# Fitting a nanobody to a charged face of a DtxR-type protein

This site mixes acidic and basic side chains with exposed hydrophobic ones. A binder must cover the greasy parts while compensating any charged group it shields from water. The target is an HTH dtxR-type domain-containing protein from the Terrabacteria group, possibly one domain of it. All structures and binding effects here are computed, not measured, and may be mistaken.

Target sequence: MQIHESAEDYLEKILMLREENGHVRSVEIANAMGYSKPSISIAMKHLRENGLVRMDTENFIYLTEEGEAIASRIYDRHQTLTQLFVKLGVPSDIAERDACKVEHDLSPESFAALKECSRRL

Starting nanobody: QVQLVESGGGLVQAGGSLRLSCAASGSTSRIGNMGWYRQAPGKQREVVATSGRYRGDKYADSVKGRFTISRDNDKNTVDLQMNNLKPEDTADYYCRARQVLYEEPAKIYWGQGTQVTVSS

In silico complex, binder last:
């Protein structure tokens, strides 16, 4: 099982919630992703153990430099693929959902090619 | 420590244009979100437009189509082009920046403001 895909989704969500609110707590992640509190607790523990996030004494969640690098990379893929699908005529809700399915799997070479193609459209 | 300096305010006739500029100086690494807010006399400060690294540009409904935010990430500046100005746009305009730090709470900075007055 590829743990990185699930971890990458959490990191991307943390990045987006930080952009929206300036801060992130585990309850906001749970609400945004529709997951249970125990599931989020397990995921955050895993992210902490891998050095990707830190939690403070008030349960705010912060990205480490390594965590942010991963989150930013996946965010770029998500935005690029979503916009490509929209340019090709896919409705935005479907485009975003399908971008989520694809964004973890592309080689850097294939993603770079798709990004270039999207810029020309 | 980040300092924000606004410029470009002044008096303008209704229908006119102004361009506000905000420059960030000091320890400006990792400024993620910058934007413009305004406060008219007797009113609460409200968002006008923001530019983020991940959410793009956002505008208040009252200024859409008339105002354009633009940002230079290399210089850490954010400008607000205000066209077709109306008397209700009269306010003090404030620059705001959010500095994102690794493993720490973000820091919020405000400029001192620049006055815009739109006469009828």
């Amino acid at each position: 099982m590829q743990i990185h895909e699930s971890a990458e989704d959490y990191l991307e969500k943390i990045l987006m919630l930080r952009e929206e609110n300036g801060h992130v707590r585990s309850v906001e992640i749970a609400n945004a992703m529709g997951y249970s509190k125990p599931s989020i607790s397990i995921a955050m523990k895993h992210l902490r153990e891998n050095g990707l996030v830190r939690m403070d004494t008030e349960n705010f969640i912060y990205l480490t430099e390594e965590g942010e690098a991963i989150a930013s990379r996946i965010y770029d893929r998500h935005q690029t693929l979503t916009q490509l699908f929209v340019k090709l005529g896919v409705p935005s809700d479907i485009a975003e959902r399908d971008a989520c399915k694809v964004e973890h799997d592309l080689s850097p070479e294939s993603f770079a090619a798709l990004k270039e193609c999207s810029r020309r459209l | 420590q980040v300092q924000l300096v606004e410029s470009g305010g002044g008096l303008v006739q209704a229908g006119g244009s102004l361009r506000l500029s905000c420059a960030a100086s000091g320890s400006t690494s990792r400024i993620g979100n910058m934007g413009w807010y305004r406060q008219a006399p007797g009113k609460q400060r409200e968002v006008v437009a923001t530019s983020g690294r991940y959410r793009g540009d956002k505008y208040a409904d009252s200024v859409k189509g008339r105002f354009t935010i633009s940002r230079d990430n290399d210089k850490n500046t954010v400008d607000l082009q205000m066209n077709n100005l109306k008397p209700e746009d009269t306010a003090d305009y404030y620059c705001r920046a959010r500095q994102v730090l690794y493993e720490e709470p973000a820091k919020i900075y405000w400029g001192q403001g620049t006055q815009v007055t739109v006469s009828s």

Numbering runs sequentially along each chain, not by an antibody scheme. Every mutation is in the binder, and each variant is built on and compared with the incumbent, the best design so far.

## Around the helix bearing target Arg18 and Glu19

What do p.Gly56Pro and p.Val100Asn do? Gly56 in CDR2 has no lasting target contact, and Val100 in CDR3 rests against target Arg18.

Result: Predicted binding is stronger, and both mutations enter the incumbent. Asn100 still meets Arg18, Pro56 stays clear of the target, and binder Arg55 loses a backbone hydrogen bond to target Glu19. An amide may suit the charged neighbor, or proline may stiffen CDR2; the contacts do not settle it.

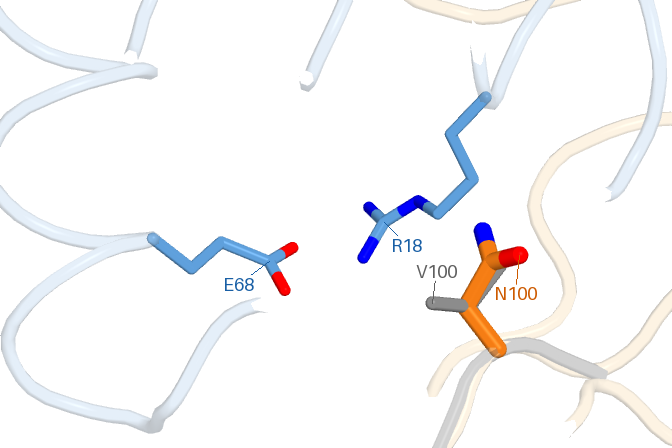
The p.Val100Asn site with target Arg18 and Glu68, with the old side chain gray, the new one orange and target residues blue. Each close-up shows one of several predicted models, with close polar atoms joined by dashes; the text counts only contacts that most of the models share.

How does the design respond to p.Arg53Leu with p.Asn100Trp? Arg53 in CDR2 makes a backbone hydrogen bond to target Glu19, while Asn100 touches target Arg18.

Result: Binding is predicted to be far weaker, and the incumbent stays. No reliable complex emerges. Removing a positive charge near acidic residues could hurt, as could fitting an indole beside Arg18.

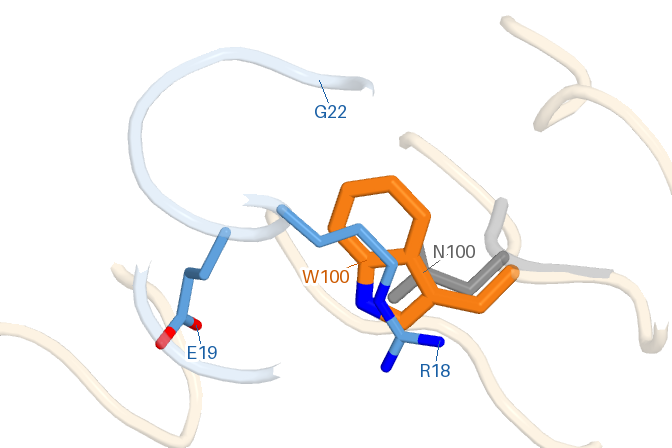
The p.Asn100Trp site with target Arg18, Glu19 and Gly22.

What follows from p.Asn33Leu and p.Arg55Thr? Asn33 in CDR1 only grazes target Glu19. Arg55 in CDR2 lies against target Glu19 and Glu20, forming a salt bridge with the latter.

Result: This variant becomes the incumbent, with stronger predicted binding. Leu33 settles against Glu19. Thr55 gives up the salt bridge but touches both glutamates and hydrogen-bonds to Glu19 through backbone and side chain. Binder Tyr54 gains a backbone bond to Glu19 too, while binder Arg98 leaves target Gly22. A closer fit around Glu19 plausibly outweighs the lost ion pair, though neither mutation is tested alone.

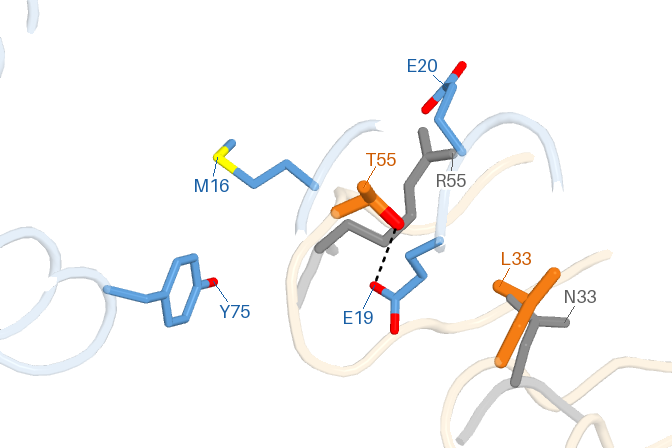
The p.Arg55Thr and p.Asn33Leu sites with target Met16, Glu19, Glu20 and Tyr75.

What happens with p.Gly32Arg and p.Pro105Thr? Gly32 in CDR1 brushes target Glu19, and Pro105 in CDR3 sits against Tyr62 on a target strand.

Result: Predicted binding is much weaker, so neither is kept. Arg32 contacts Glu19 and forms a salt bridge with target Glu68, and binder Arg53 gains one with target Asp76. However, Thr105 only skims Tyr62 and Arg18, and binder Asn100 loses Arg18. The new ion pairs apparently cannot repay a looser CDR3.

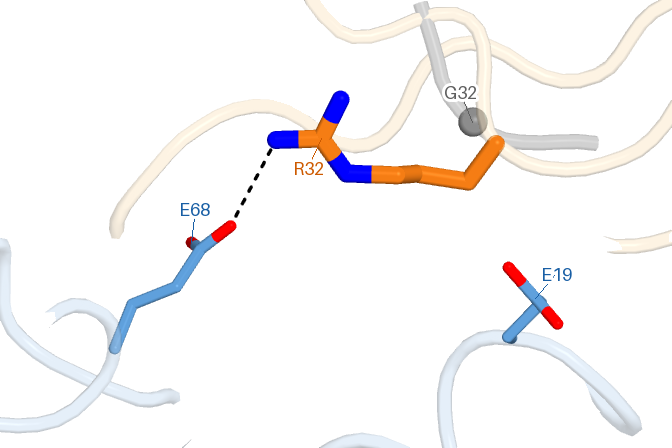
The p.Gly32Arg site with target Glu19 and Glu68.

## CDR1 and its neighboring loops

How do p.Leu33Tyr and p.Glu103Phe fare? Leu33 leans on target Glu19. Glu103 in CDR3 touches target Thr64, makes a backbone hydrogen bond to target Arg54, and pairs backbone to backbone with target Leu63.

Result: The incumbent remains, as predicted binding is far weaker. The variant cannot be placed with confidence. Tyrosine may crowd Glu19, or phenylalanine may disturb the pairing with the strand.

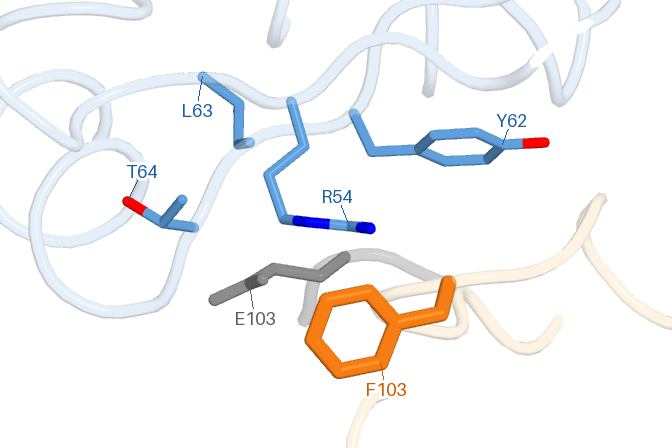
The p.Glu103Phe site with target Arg54, Tyr62, Leu63 and Thr64.

What is the effect of p.Leu33Ser with p.Asn100Arg? The outgoing leucine and asparagine contact target Glu19 and Arg18, respectively.

Result: Much weaker binding is predicted, and the pair is dropped. With no dependable arrangement to inspect, the reasons are guesses: serine offers Glu19 less surface, and Arg100 would put a positive charge beside Arg18.

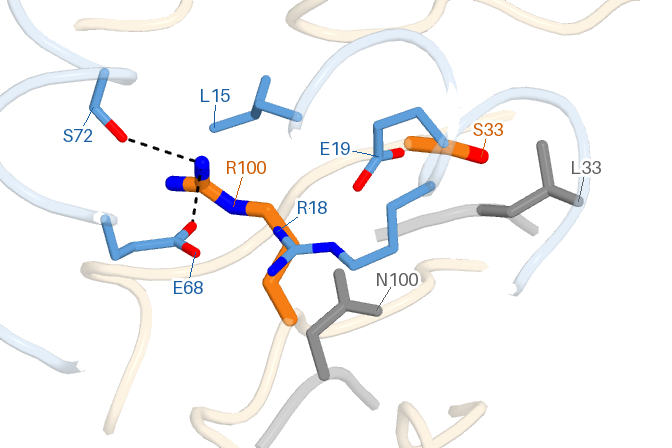
The p.Asn100Arg and p.Leu33Ser sites with target Leu15, Arg18, Glu19, Glu68 and Ser72.

What comes of p.Arg30Lys and p.Gly52Asn? Arg30 in CDR1 forms a salt bridge with target Glu68, close to the like charge of target Arg18. Gly52 in CDR2 has only a glancing contact with target Glu19.

Result: Predicted binding becomes far weaker, leaving the incumbent in place. The binding geometry is uncertain. Lysine keeps the charge but lacks arginine's forked hydrogen-bonding group, and position 52 may have no room for a side chain.

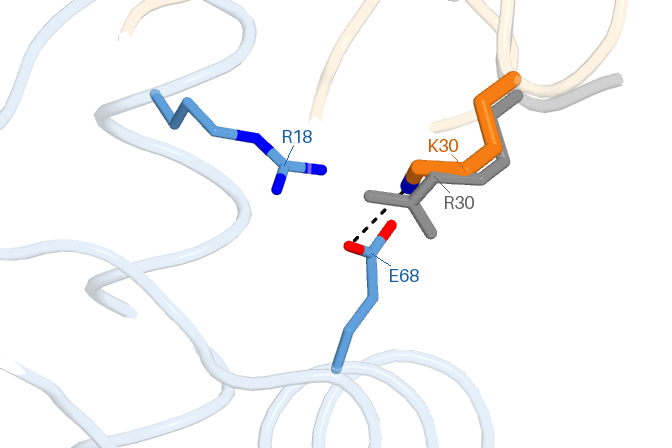
The p.Arg30Lys site with target Arg18 and Glu68.

Where do p.Leu33Phe and p.Glu103Gln lead? Leu33 covers part of target Glu19, while Glu103 lies along target Arg54, Leu63 and Thr64.

Result: Both are discarded, with predicted binding much weaker. No convincing docking is found. Glutamine preserves glutamate's shape but not its attraction to Arg54; alternatively, a ring at position 33 may be too bulky.

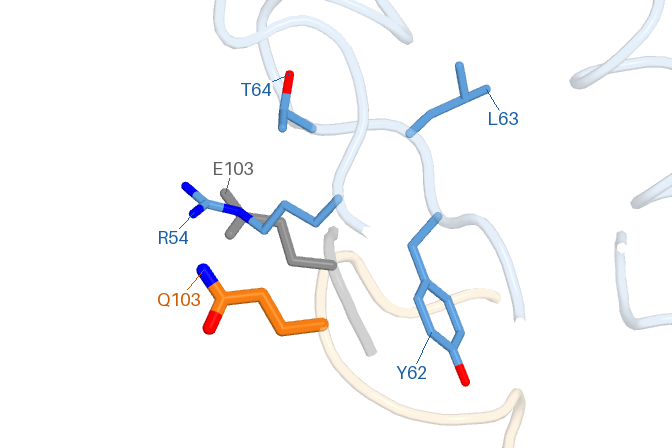
The p.Glu103Gln site with target Arg54, Tyr62, Leu63 and Thr64.

What changes with p.Gly32Pro and p.Tyr102Lys? Gly32 lightly touches target Glu19, and Tyr102 in CDR3 spreads across target Thr64, Glu65 and Glu68.

Result: The prediction is far weaker binding, and the incumbent holds. The complex is left unresolved. Lysine complements the glutamates in charge but lacks the ring's broad surface, and proline may force an unsuitable bend on CDR1.

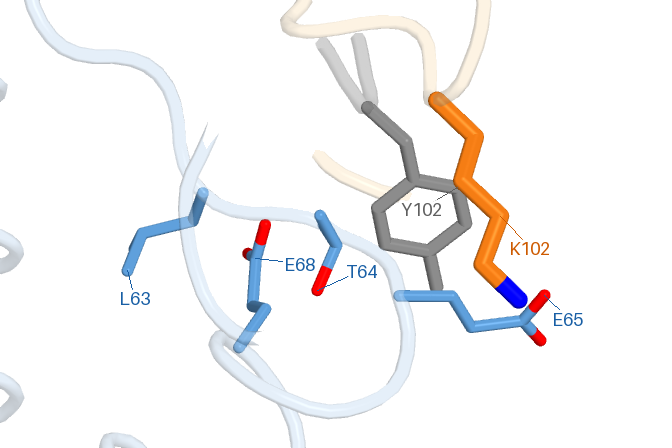
The p.Tyr102Lys variant laid onto the earlier design's pose, with target Leu63, Thr64, Glu65 and Glu68.

How does p.Arg30Gly combine with p.Asn100Tyr? Arg30 pairs with target Glu68, and both outgoing residues sit near target Arg18.

Result: Predicted binding is weaker, and the variant is set aside. Gly30 makes no lasting contact, Tyr100 reaches both Arg18 and Glu19, and binder Arg98 loses a hydrogen bond to the Arg18 backbone. The missing salt bridge may cost more than the ring adds.

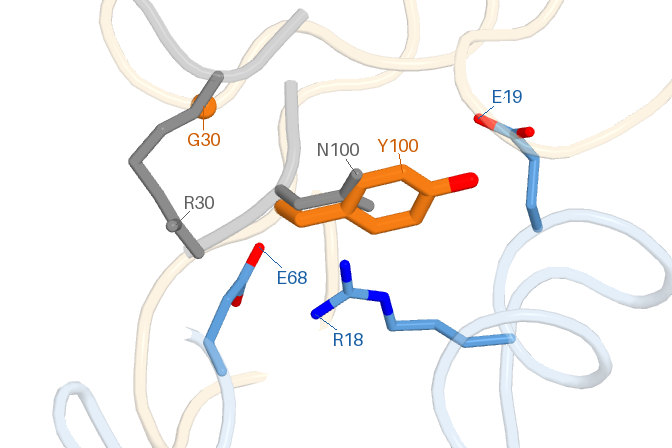
The p.Asn100Tyr and p.Arg30Gly sites with target Arg18, Glu19 and Glu68.

## CDR2 and CDR3 along the helices and strands

What do p.Tyr54Pro and p.Asn100Pro bring? Binder Tyr54 nestles against target Leu15, Glu19 and Tyr75, with a backbone hydrogen bond to Glu19. Asn100 adjoins target Arg18.

Result: Binding is expected to be far weaker, so the incumbent continues. No trustworthy placement appears. Proline removes the aromatic cover at position 54, and at both positions it removes the backbone NH and could distort the loop.

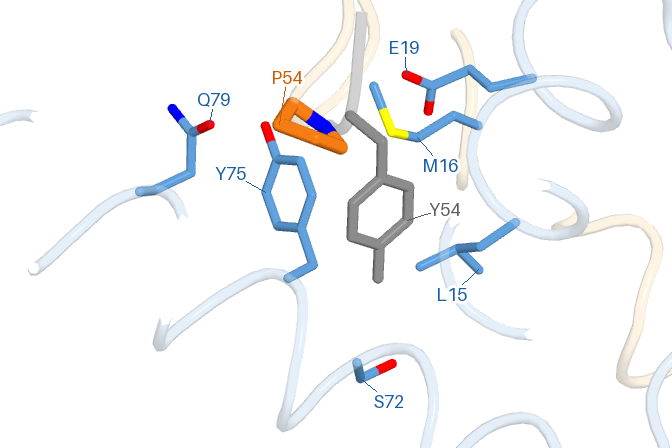
The p.Tyr54Pro variant laid onto the earlier design's pose, with target Leu15, Met16, Glu19, Ser72, Tyr75 and Gln79.

How do p.Thr55Ile and p.Asn100Leu affect the interface? Thr55 hydrogen-bonds to target Glu19 and touches Glu20, while Asn100 meets target Arg18.

Result: Neither is retained, because predicted binding is much weaker. Ile55 reaches target Met16 and keeps the backbone bond to Glu19, but has no hydroxyl to offer. Leu100 loses steady contact, although binder Glu103 gains a salt bridge with target Arg54. Hydrocarbon probably serves these charged neighbors less well than polar groups.

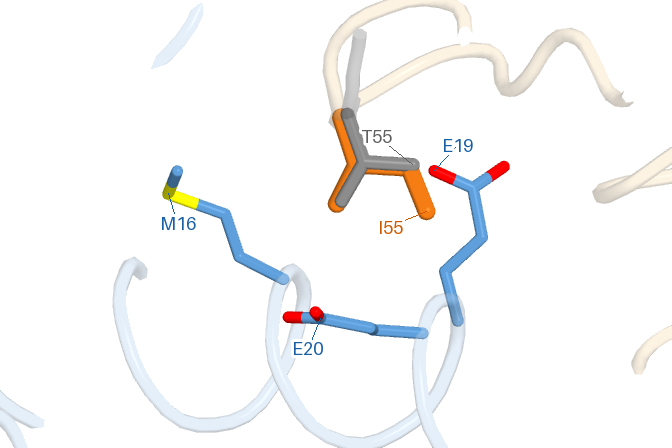
The p.Thr55Ile site with target Met16, Glu19 and Glu20.

What is the outcome of p.Tyr102His with p.Pro105Trp? Tyr102 lies over target Thr64, Glu65 and Glu68, and Pro105 abuts target Tyr62.

Result: Far weaker predicted binding keeps the incumbent unchanged. The nanobody has no well-defined position. Histidine would cover less surface, while tryptophan could crowd Tyr62 or remove a bend that proline supports.

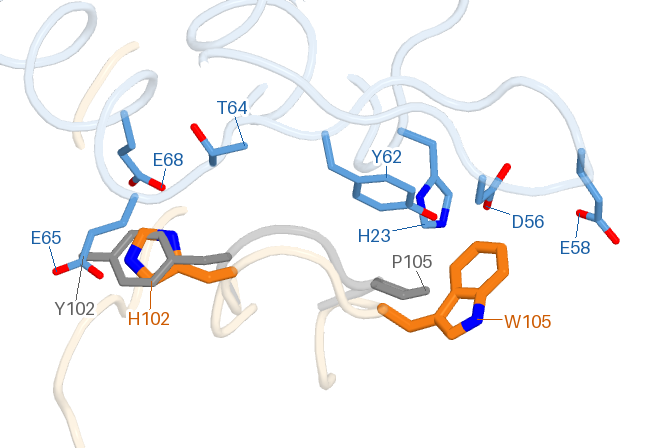
The p.Tyr102His and p.Pro105Trp sites with target His23, Asp56, Glu58, Tyr62, Thr64, Glu65 and Glu68.

What about p.Asn100Val, which restores the starting residue, together with p.Glu103Tyr? Asn100 touches target Arg18, and Glu103 contacts target Thr64 and bonds through its backbone to target Arg54 and Leu63.

Result: Predicted binding comes out weaker, and the pair is not adopted. Val100 still meets Arg18. Tyr103 leans on Arg54 without either backbone bond, and binder Thr55 loses its hydrogen bonds to target Glu19. The disruption thus appears to extend beyond CDR3.

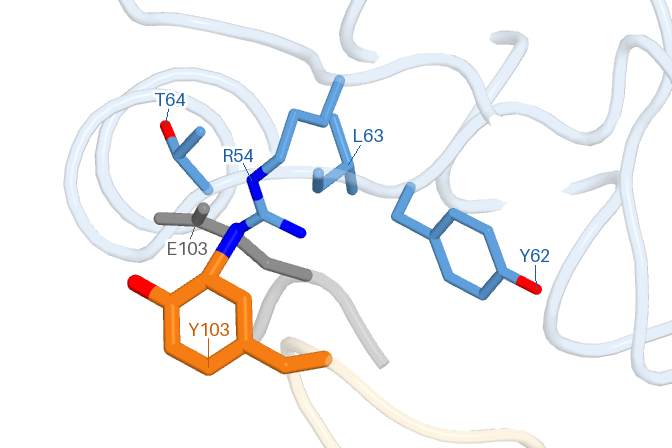
The p.Glu103Tyr site with target Arg54, Tyr62, Leu63 and Thr64.

What do p.Leu101Phe and p.Ile108Asp produce? Both positions are in CDR3, and neither outgoing residue contacts the target consistently.

Result: Stronger binding is predicted, and this variant takes over as incumbent. Phe101 only brushes target Arg18, and Asp108 stays off the target. Binder Arg98 regains target Gly22 but loses its bond to the Arg18 backbone. These contacts do not explain the gain, which might reflect loop shape.

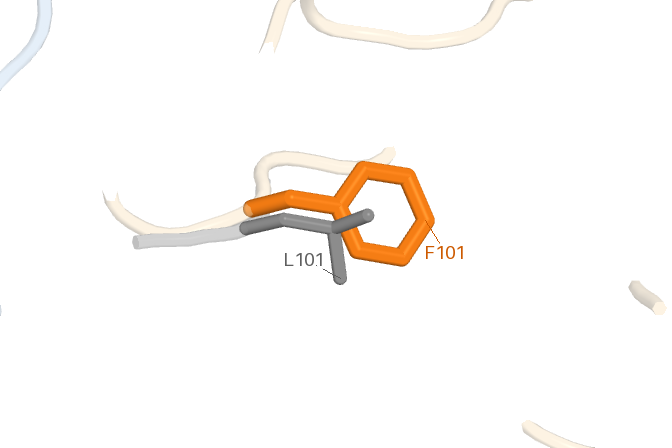
The p.Leu101Phe site, with no target residue close enough to be drawn.

## The whole interface

The best design overall carries p.Asn33Leu, p.Arg55Thr, p.Gly56Pro, p.Val100Asn, p.Leu101Phe and p.Ile108Asp. Its predicted binding is far stronger than the starting nanobody's, and its interface is modelled with confidence.

Final nanobody: QVQLVESGGGLVQAGGSLRLSCAASGSTSRIGLMGWYRQAPGKQREVVATSGRYTPDKYADSVKGRFTISRDNDKNTVDLQMNNLKPEDTADYYCRARQNFYEEPAKDYWGQGTQVTVSS

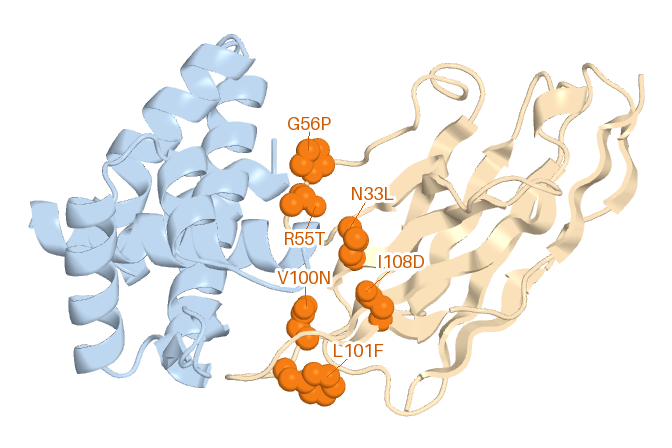
The whole final complex, with the target pale blue, the binder pale orange and side chains that differ from the start as orange spheres.

The predictions favor surrounding target Glu19 with close contacts and hydrogen bonds: binder Leu33 for aliphatic cover, Thr55 for a small hydroxyl side chain, and Tyr54 for a ring that also meets target Leu15 and Tyr75. Binder Arg53 and Arg98 add hydrogen bonds there, while binder Arg30 and Lys58 pair with target Glu68 and Glu20.

In CDR3, they favor a compact polar Asn100, which hydrogen-bonds to target Arg18 in the final model, and aromatic Tyr102 across target Thr64, Glu65 and Glu68. Acidic Glu103 pairs its backbone with target Leu63, and Pro105 fits against target Tyr62.

They argue against replacing the glycines at binder positions 32 and 52, putting rings or serine at 33, placing large residues or proline at 100, and trading established contacts for extra salt bridges. Because every variant changes two residues, these preferences remain inferences about any single position.